Mutating a nanobody against a Caulobacter DUF2190 protein

The site on this Caulobacter DUF2190 domain-containing protein posed a problem of mixed chemistry. An alanine- and leucine-rich helix lay near valine-bearing strands, with charged side chains scattered around them, so a binder had to cover nonpolar surface without stranding a charge. No experiments entered into this work; all structures and binding effects were computational predictions.

Target sequence: MTIYSEARAAAIRLLAPVGSNPDAAGQVATLTYQPAGVYDPTTGGVTSPAPVVQTISGVEKAIKVDRVNGTTILAGDSEFVMSPVTTSGADVQLPDDLPLQATLELADGTVKAVVGPLQPKRPAGLLISATLQLRGAS

Starting nanobody: QVQLQESGGGLVQPGGSLRLSCIASGRIHLIFTIGWFRQVPGKERTFVSGIFWFFPGSYYVNSVKGRFTISRDRAKNTVYLQMNSLKPEDTAVYYCAASEQFFDFDYWGQGTQVTVSS

Predicted structure:
Amino acid sequence: MTIYSEARAAAIRLLAPVGSNPDAAGQVATLTYQPAGVYDPTTGGVTSPAPVVQTISGVEKAIKVDRVNGTTILAGDSEFVMSPVTTSGADVQLPDDLPLQATLELADGTVKAVVGPLQPKRPAGLLISATLQLRGAS
Amino acid sequence: QVQLQESGGGLVQPGGSLRLSCIASGRIHLIFTIGWFRQVPGKERTFVSGIFWFFPGSYYVNSVKGRFTISRDRAKNTVYLQMNSLKPEDTAVYYCAASEQFFDFDYWGQGTQVTVSS
């Protein structure tokens, strides 16, 4: 087993939904993002693909005050550390940079914007985890 | 930044036990996960076990599952690795490592030698 396959196995087990195994700490959440519109030269219009909606799991953590900079990291922002697989066990589909207007609905029904660049951890092409920066509605 | 210091290594016979300790200091509020790695000379460092700092949950590689137990005492800023039923193949330098993100270990201790031989 490579170090990366063990890291992925650890992420799947530990970030799974609470109750799914004895070590799981994750909450179930819904990630939604809108892919870019596609120009159709036949009609001359832009077609918008359906939103990508995935049920994921992970742990939300507060961003410590000494990381707040007032520009890219604001007071009240949090981070969601997510499993590399959906709750059904399929690989989560994450582009290297998330499209505009990505949101995460948390288990309590709270919906937050996903902000900032997404940097998925894909050593050797294997998704290990991703951290989503979250910002609440005003 | 976070500093880590391991202790508890030594020489032990096969079937024996050791308990490793890792004391964290500095900006320990940044720690999300902390774990143990081991390295045999001439080989890559390999993961052994990990634990969330603020949440329940631990993970073990298959080769140590059932023999090793990771635990933490946040009041003492310490992570432990209880190693039971030790085998010669467990001989390695054991490192404590900490991550602000899941499995992105930026902070490392100096290592402690574990030797299992008769």

Residues were numbered sequentially along each chain, without an antibody scheme. Each step mutated the parent, the best design up to that point.

The first step put valine in place of the binder's Leu30 (CDR1), aspartate in place of Gly57 (CDR2) and isoleucine in place of Phe103 (CDR3). The predicted outcome was a steep decline in binding. Phe103 had rested on target Ala7, while Leu30 had grazed target Lys64, and Gly57 target Leu14 and Asp23. No reliable complex emerged. Lost aromatic packing or a new acid near Asp23 could have been responsible.

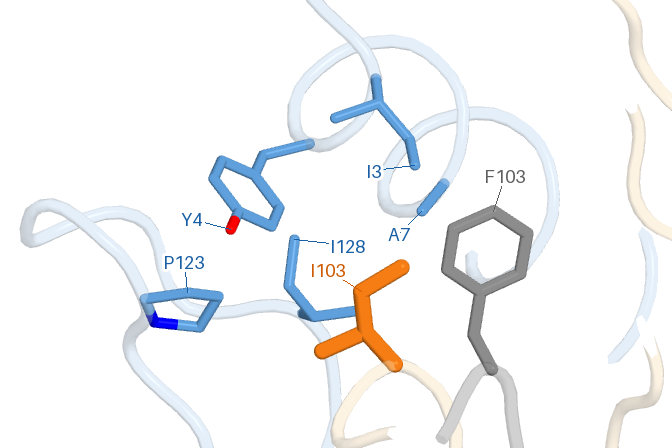
Isoleucine in place of binder Phe103 near target Ile3, Tyr4 and Ala7, with the old side chain gray, the new one orange and target residues blue. Each close-up shows one of several predicted models, with close polar atoms joined by dashes; a bond that most other predictions lack is treated as absent in the text.

Modeling suggested that, with aspartate in place of Gln101 in CDR3, the binder lost much of its affinity. The glutamine had only brushed target Lys121. An acid might have paired with that lysine, but the variant could not be placed with confidence, and the contacts offered no explanation.

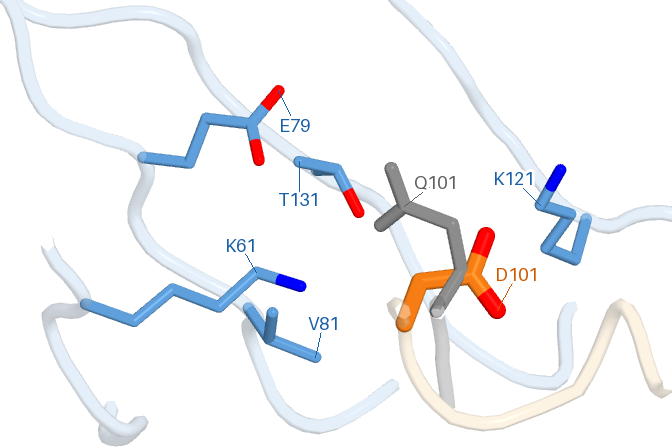
Aspartate in place of binder Gln101, near target Lys61, Glu79 and Lys121.

A variant with phenylalanine in place of Leu30 seemed, in the model, to bind less strongly than the parent. The leucine's light touch on target Lys64 gave way to an uncertain binding arrangement. Perhaps a large ring fitted poorly at this charged edge.

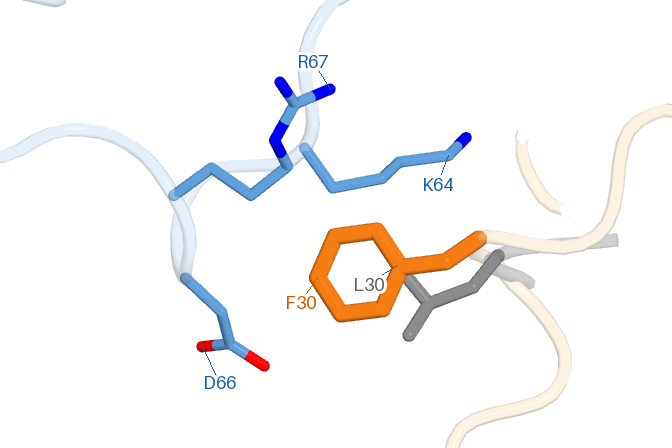
Phenylalanine in place of binder Leu30, near target Lys64, Asp66 and Arg67.

For leucine in place of Phe52 and tyrosine in place of Phe55, both in CDR2, the computed call was better. Phe52 had covered target Leu14, Leu15 and Ala25; leucine kept only Leu14. Tyr55 retained the contact with target Val59, took over Ala25 and hydrogen-bonded to the backbone of target Glu60. Its hydroxyl plausibly added a polar anchor, though neither mutation was tested alone. The pair entered the parent.

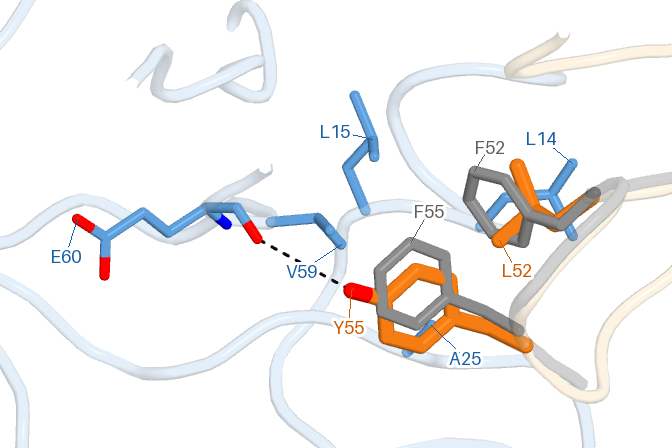
Leucine in place of binder Phe52 and tyrosine in place of Phe55, with target Leu14, Leu15, Ala25, Val59 and Glu60.

With alanine in place of Ser58 in CDR2, binding was expected to increase. Serine had hydrogen-bonded to target Asp23 through both backbone and side chain. Alanine kept the backbone bond, and binder Phe102 gained contact with target Ser129. The hydroxyl was evidently dispensable, perhaps because its bond did not repay the cost of shedding water. Ala58 was carried forward.

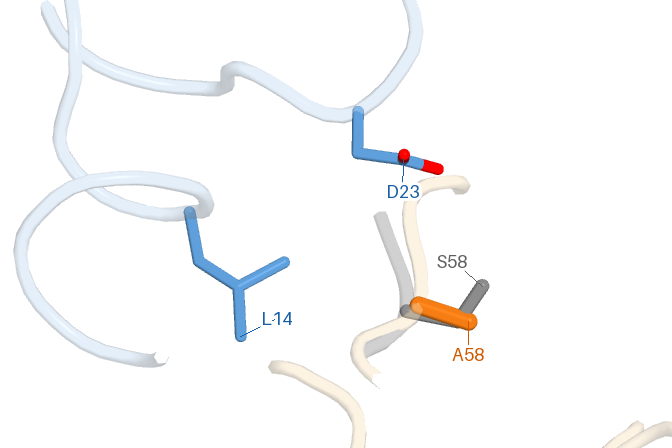
Alanine in place of binder Ser58, near target Leu14 and Asp23.

The next step placed aspartate at both Phe54 (CDR2) and Gln101, with proline in place of Phe102 (CDR3). The predicted outcome was essentially no change. Position 54 stayed clear of the target, while Asp101 traded a hydrogen bond to target Thr131 for a salt bridge with Lys121. Phe102 had covered target Ala10, Ala11, Leu14 and Leu15; proline lay on Val81 and kept Ser129. Binder Phe103 shifted from Ala7 onto Ala10, Ala11 and Leu14, apparently compensating. The parent was retained.

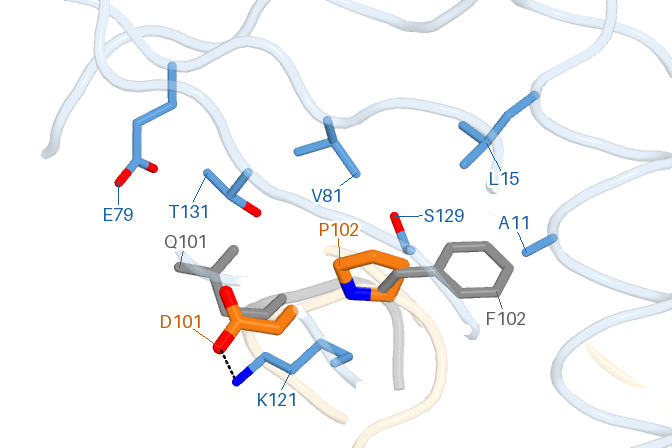
Proline in place of binder Phe102 and aspartate in place of Gln101, with target Ala11, Leu15, Val81, Lys121 and Ser129.

Modeling indicated that, given phenylalanine in place of Tyr59 (CDR2) and glycine in place of Phe102, the binder retained its affinity. Phe59 lost the hydrogen bond to target Glu6 but still covered Ala9, Ala10, Arg13 and Leu14. Glycine gave up nearly all of Phe102's packing. However, the binder's framework Phe47 and its Phe103 reached target Ala10, the latter leaving Ala7, and binder Gln101 switched from target Thr131 to Glu79. These shifts may have offset the losses. Neither mutation was kept.

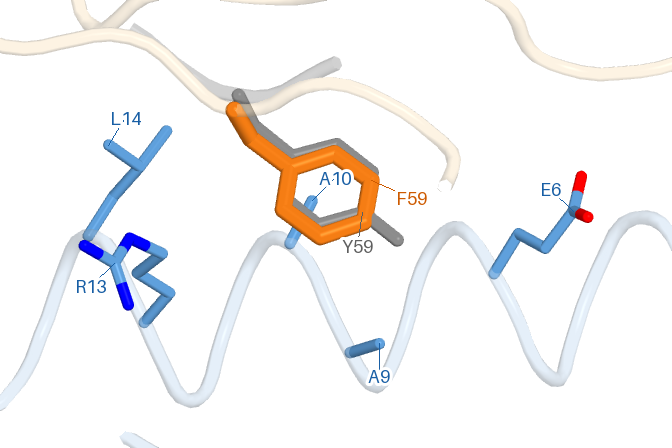
Phenylalanine in place of binder Tyr59, with target Glu6, Ala9, Ala10, Arg13 and Leu14.

Aspartate in place of Gln101, tried alone on the current parent, appeared in the model to bind about as strongly as that parent, and was not adopted. A salt bridge to target Lys121 replaced the hydrogen bond to Thr131, seemingly an even exchange. The same mutation had fared far worse in the starting design, so its effect appeared to depend on the surrounding sequence.

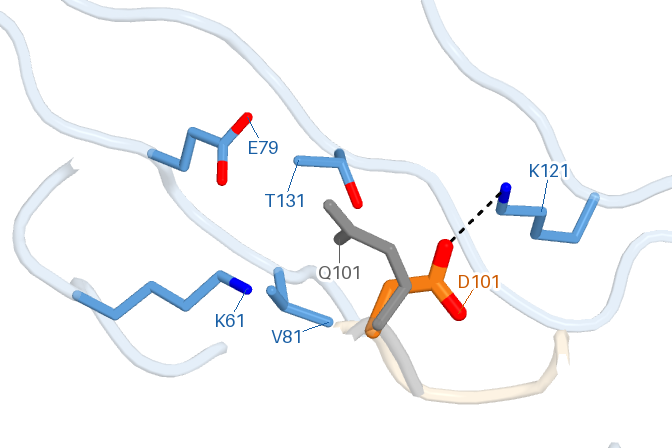
Aspartate in place of binder Gln101, near target Glu79, Lys121 and Thr131.

For glutamate in place of Gln101, proline in place of Phe102 and serine in place of Asp104, all in CDR3, the computed call was no difference. Glu101 left target Thr131 and lay against Lys121, but close to the like charge of Glu79. Ser104 lost the Lys121 salt bridge, and binder Glu100 its backbone bond to target Lys61. Proline again met target Val81 and Ser129, while binder Phe47 reached target Ala10 and Phe103 moved from Ala7 to Ala10 and Ala11. Helix packing may have balanced the polar losses. The parent stood.

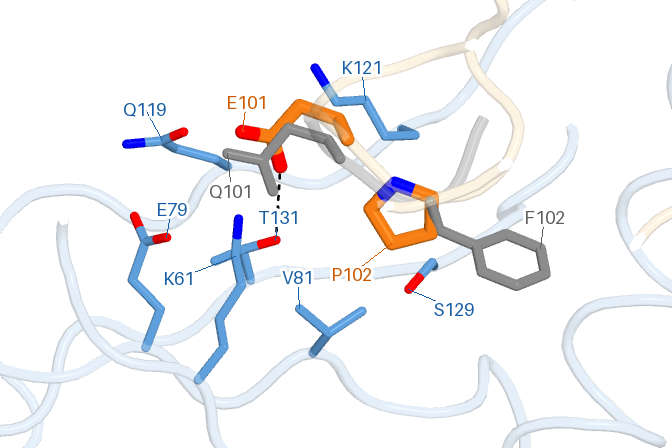
Proline in place of binder Phe102 and glutamate in place of Gln101, with target Glu79, Val81, Lys121 and Ser129.

With alanine in place of Gly50 (CDR2) and isoleucine in place of Tyr59, binding was expected to fall sharply. Gly50 had just reached target Leu14, and Tyr59 had lain along the helix, bonded to Glu6. The variant gave no dependable binding geometry. An added methyl might have crowded Leu14, or branched isoleucine might have poorly replaced a flat ring.

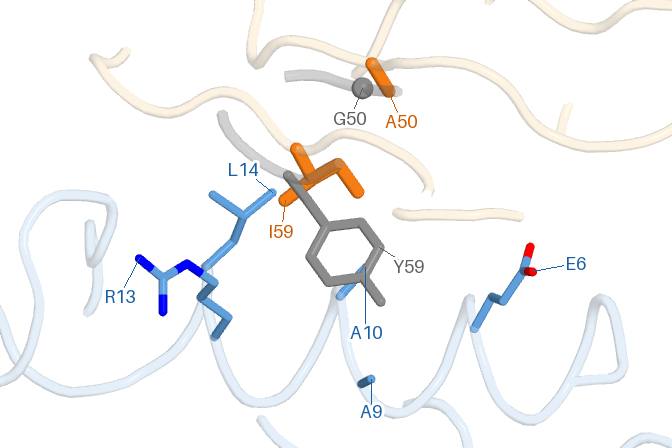
Isoleucine in place of binder Tyr59 and alanine in place of Gly50, near target Glu6, Ala10, Arg13 and Leu14.

Another step put serine in place of His29 (CDR1), proline in place of Phe102 and glycine in place of Phe105 (CDR3). The predicted outcome was an improvement. Ser29 preserved contact with target Lys64, and position 105 had no lasting contact before or after. Pro102 left the helix and sat on target Val81 and Ser129. Binder Phe47 gained target Ala7 and Ala10, while Phe103 added Ala10 and this time kept Ala7. That fuller coverage may have helped, but earlier proline variants had only matched the parent, so no single mutation could be credited. All three were carried forward.

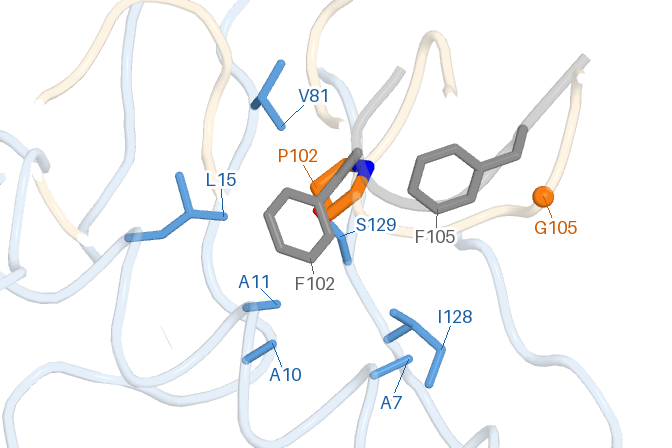
Proline in place of binder Phe102 and glycine in place of Phe105, with target Ala7, Ala10, Val81 and Ser129.

Modeling suggested that, with tryptophan in place of Tyr59 and proline in place of Phe103, the binder lost a great deal of affinity. Both original rings had covered target Ala10 and Leu14, and Phe103 also Ala7. No credible complex remained. Tryptophan may have been too bulky, or a second consecutive proline may have distorted CDR3 while removing a ring.

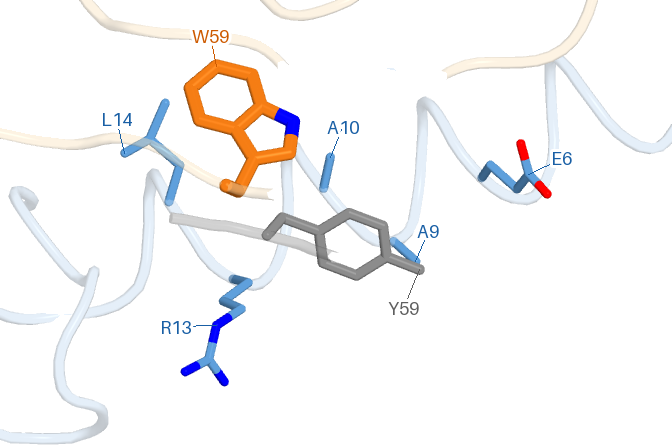
Tryptophan in place of binder Tyr59, near target Glu6, Ala9, Ala10, Arg13 and Leu14.

A variant with threonine in place of Ile28 (CDR1), aspartate in place of Gln101 and glycine in place of Asp104 was modeled to bind about as well as the parent, and was set aside. Position 28 remained off the target. Asp101 took over the salt bridge to target Lys121 from Asp104, suggesting that either position could supply the acid.

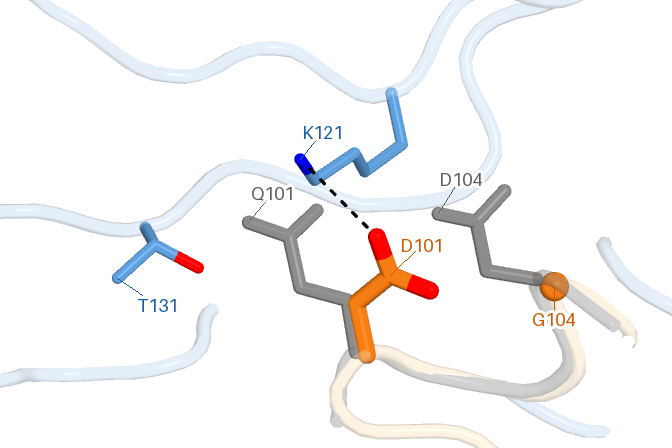
Aspartate in place of binder Gln101 and glycine in place of Asp104, with target Lys121 and Thr131.

For aspartate in place of Phe32 (CDR1), arginine in place of Gly57 and phenylalanine in place of Tyr59, the computed call was far worse. Phe32 had packed against target Val59, Lys61 and Val81, and the variant had no trustworthy placement. Since Phe59 had been tolerated earlier, suspicion fell on a charge against those valines, or on arginine's bulk near target Leu14 and Asp23.

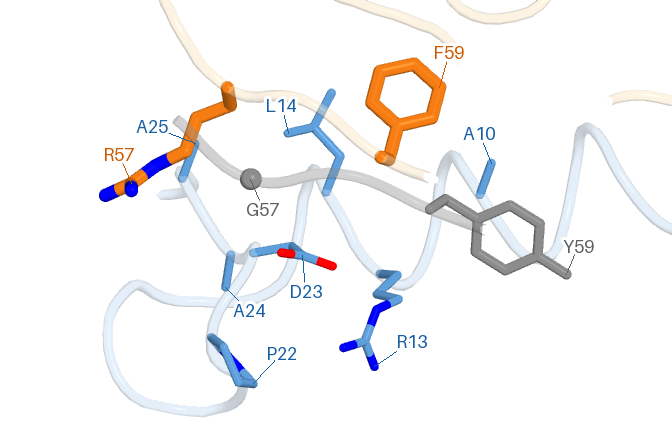
Phenylalanine in place of binder Tyr59 and arginine in place of Gly57, near target Arg13, Leu14 and Asp23.

With threonine in place of Ile28, serine in place of Leu30 and glycine in place of Asp104, binding was expected to stay level. Neither CDR1 position held the target before or after. The salt bridge to target Lys121 vanished, and binder Phe47 left Ala7. Possibly in compensation, binder Gln101 formed backbone-mediated hydrogen bonds with target Gln119 and Lys121, and Phe103 reached target Ala11. The parent was unchanged.

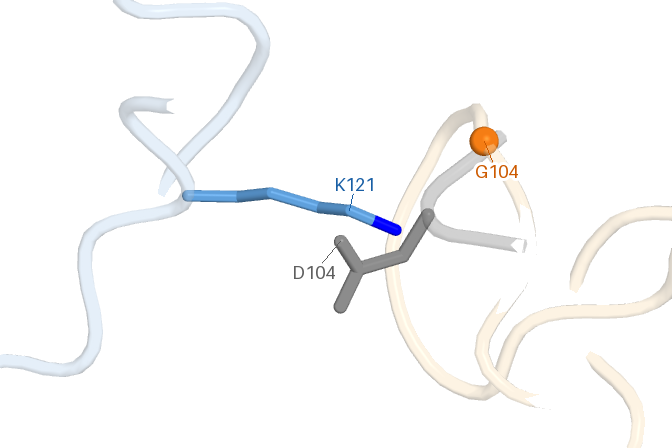
Glycine in place of binder Asp104, beside target Lys121.

Serine was then tried in place of Tyr59, and the predicted outcome was a decline. It still touched target Ala10 and Leu14, but lost Ala9, Arg13 and the hydrogen bond to Glu6. Together with the tolerated phenylalanine, this suggested that the ring's reach mattered more than the hydroxyl.

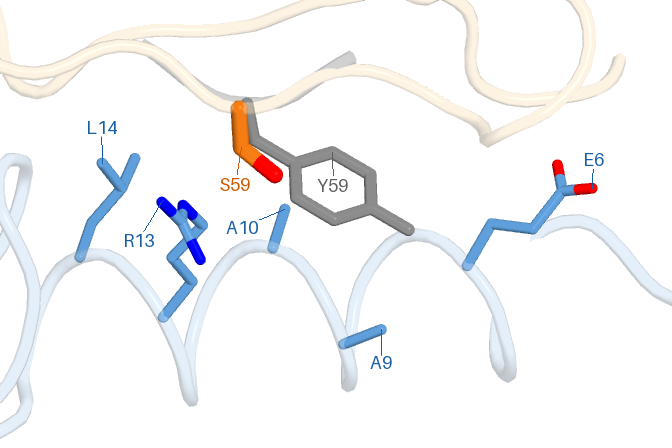
Serine in place of binder Tyr59, with target Glu6, Ala9, Ala10, Arg13 and Leu14.

Modeling indicated that, with aspartate in place of Phe54, the binder kept its affinity. Neither side chain steadily engaged the target, which probably explained why so large a chemical change made so little difference. It was not adopted.

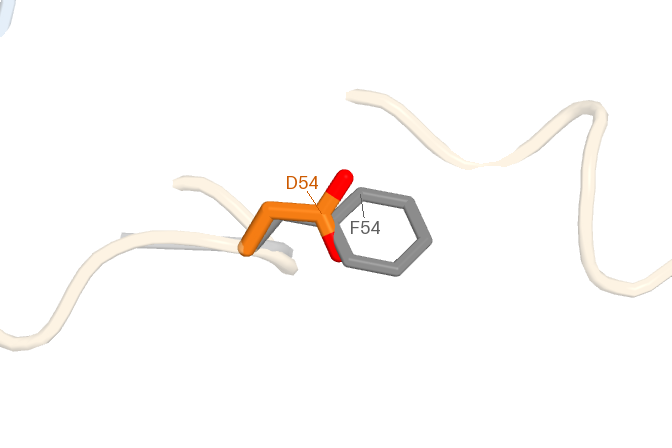
Aspartate in place of binder Phe54, with no target residue close enough to be drawn.

The best design carried Ser29, Leu52, Tyr55, Ala58, Pro102 and Gly105. It had a confidently modeled interface and was predicted to bind far better than the start.

Final nanobody: QVQLQESGGGLVQPGGSLRLSCIASGRISLIFTIGWFRQVPGKERTFVSGILWFYPGAYYVNSVKGRFTISRDRAKNTVYLQMNSLKPEDTAVYYCAASEQPFDGDYWGQGTQVTVSS

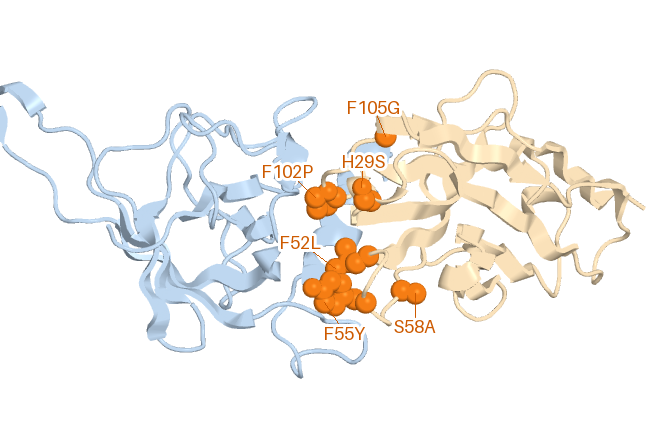
The whole final complex, with the target pale blue, the binder pale orange and side chains differing from the start as orange spheres.

Overall, the predictions favored broad nonpolar coverage of the target helix from Ala7 to Leu14, supplied by binder Phe47, Leu52, Tyr59 and Phe103, with framework Phe37 on target Ile3 and Val61 against Glu6. Position 59 seemed to need a ring of tyrosine's or phenylalanine's size. Binder Phe32, Tyr55 and Pro102 covered target Val59 and Val81, and position 102 could be small when other rings covered the helix.

Around this core, the favored design kept backbone hydrogen bonds from binder Ala58 to target Asp23 and from binder Glu100 to target Lys61. Its salt bridges joined binder Arg27 to target Asp66 and binder Asp104 to target Lys121, though the latter appeared replaceable. Binder positions 28 and 54 tolerated polar residues. The predictions argued against serine at 59 and phenylalanine at 30. Less certainly, since these came only in combinations, they argued against replacing Phe32 or Phe103, enlarging Gly50 or Gly57, and putting isoleucine or tryptophan at 59.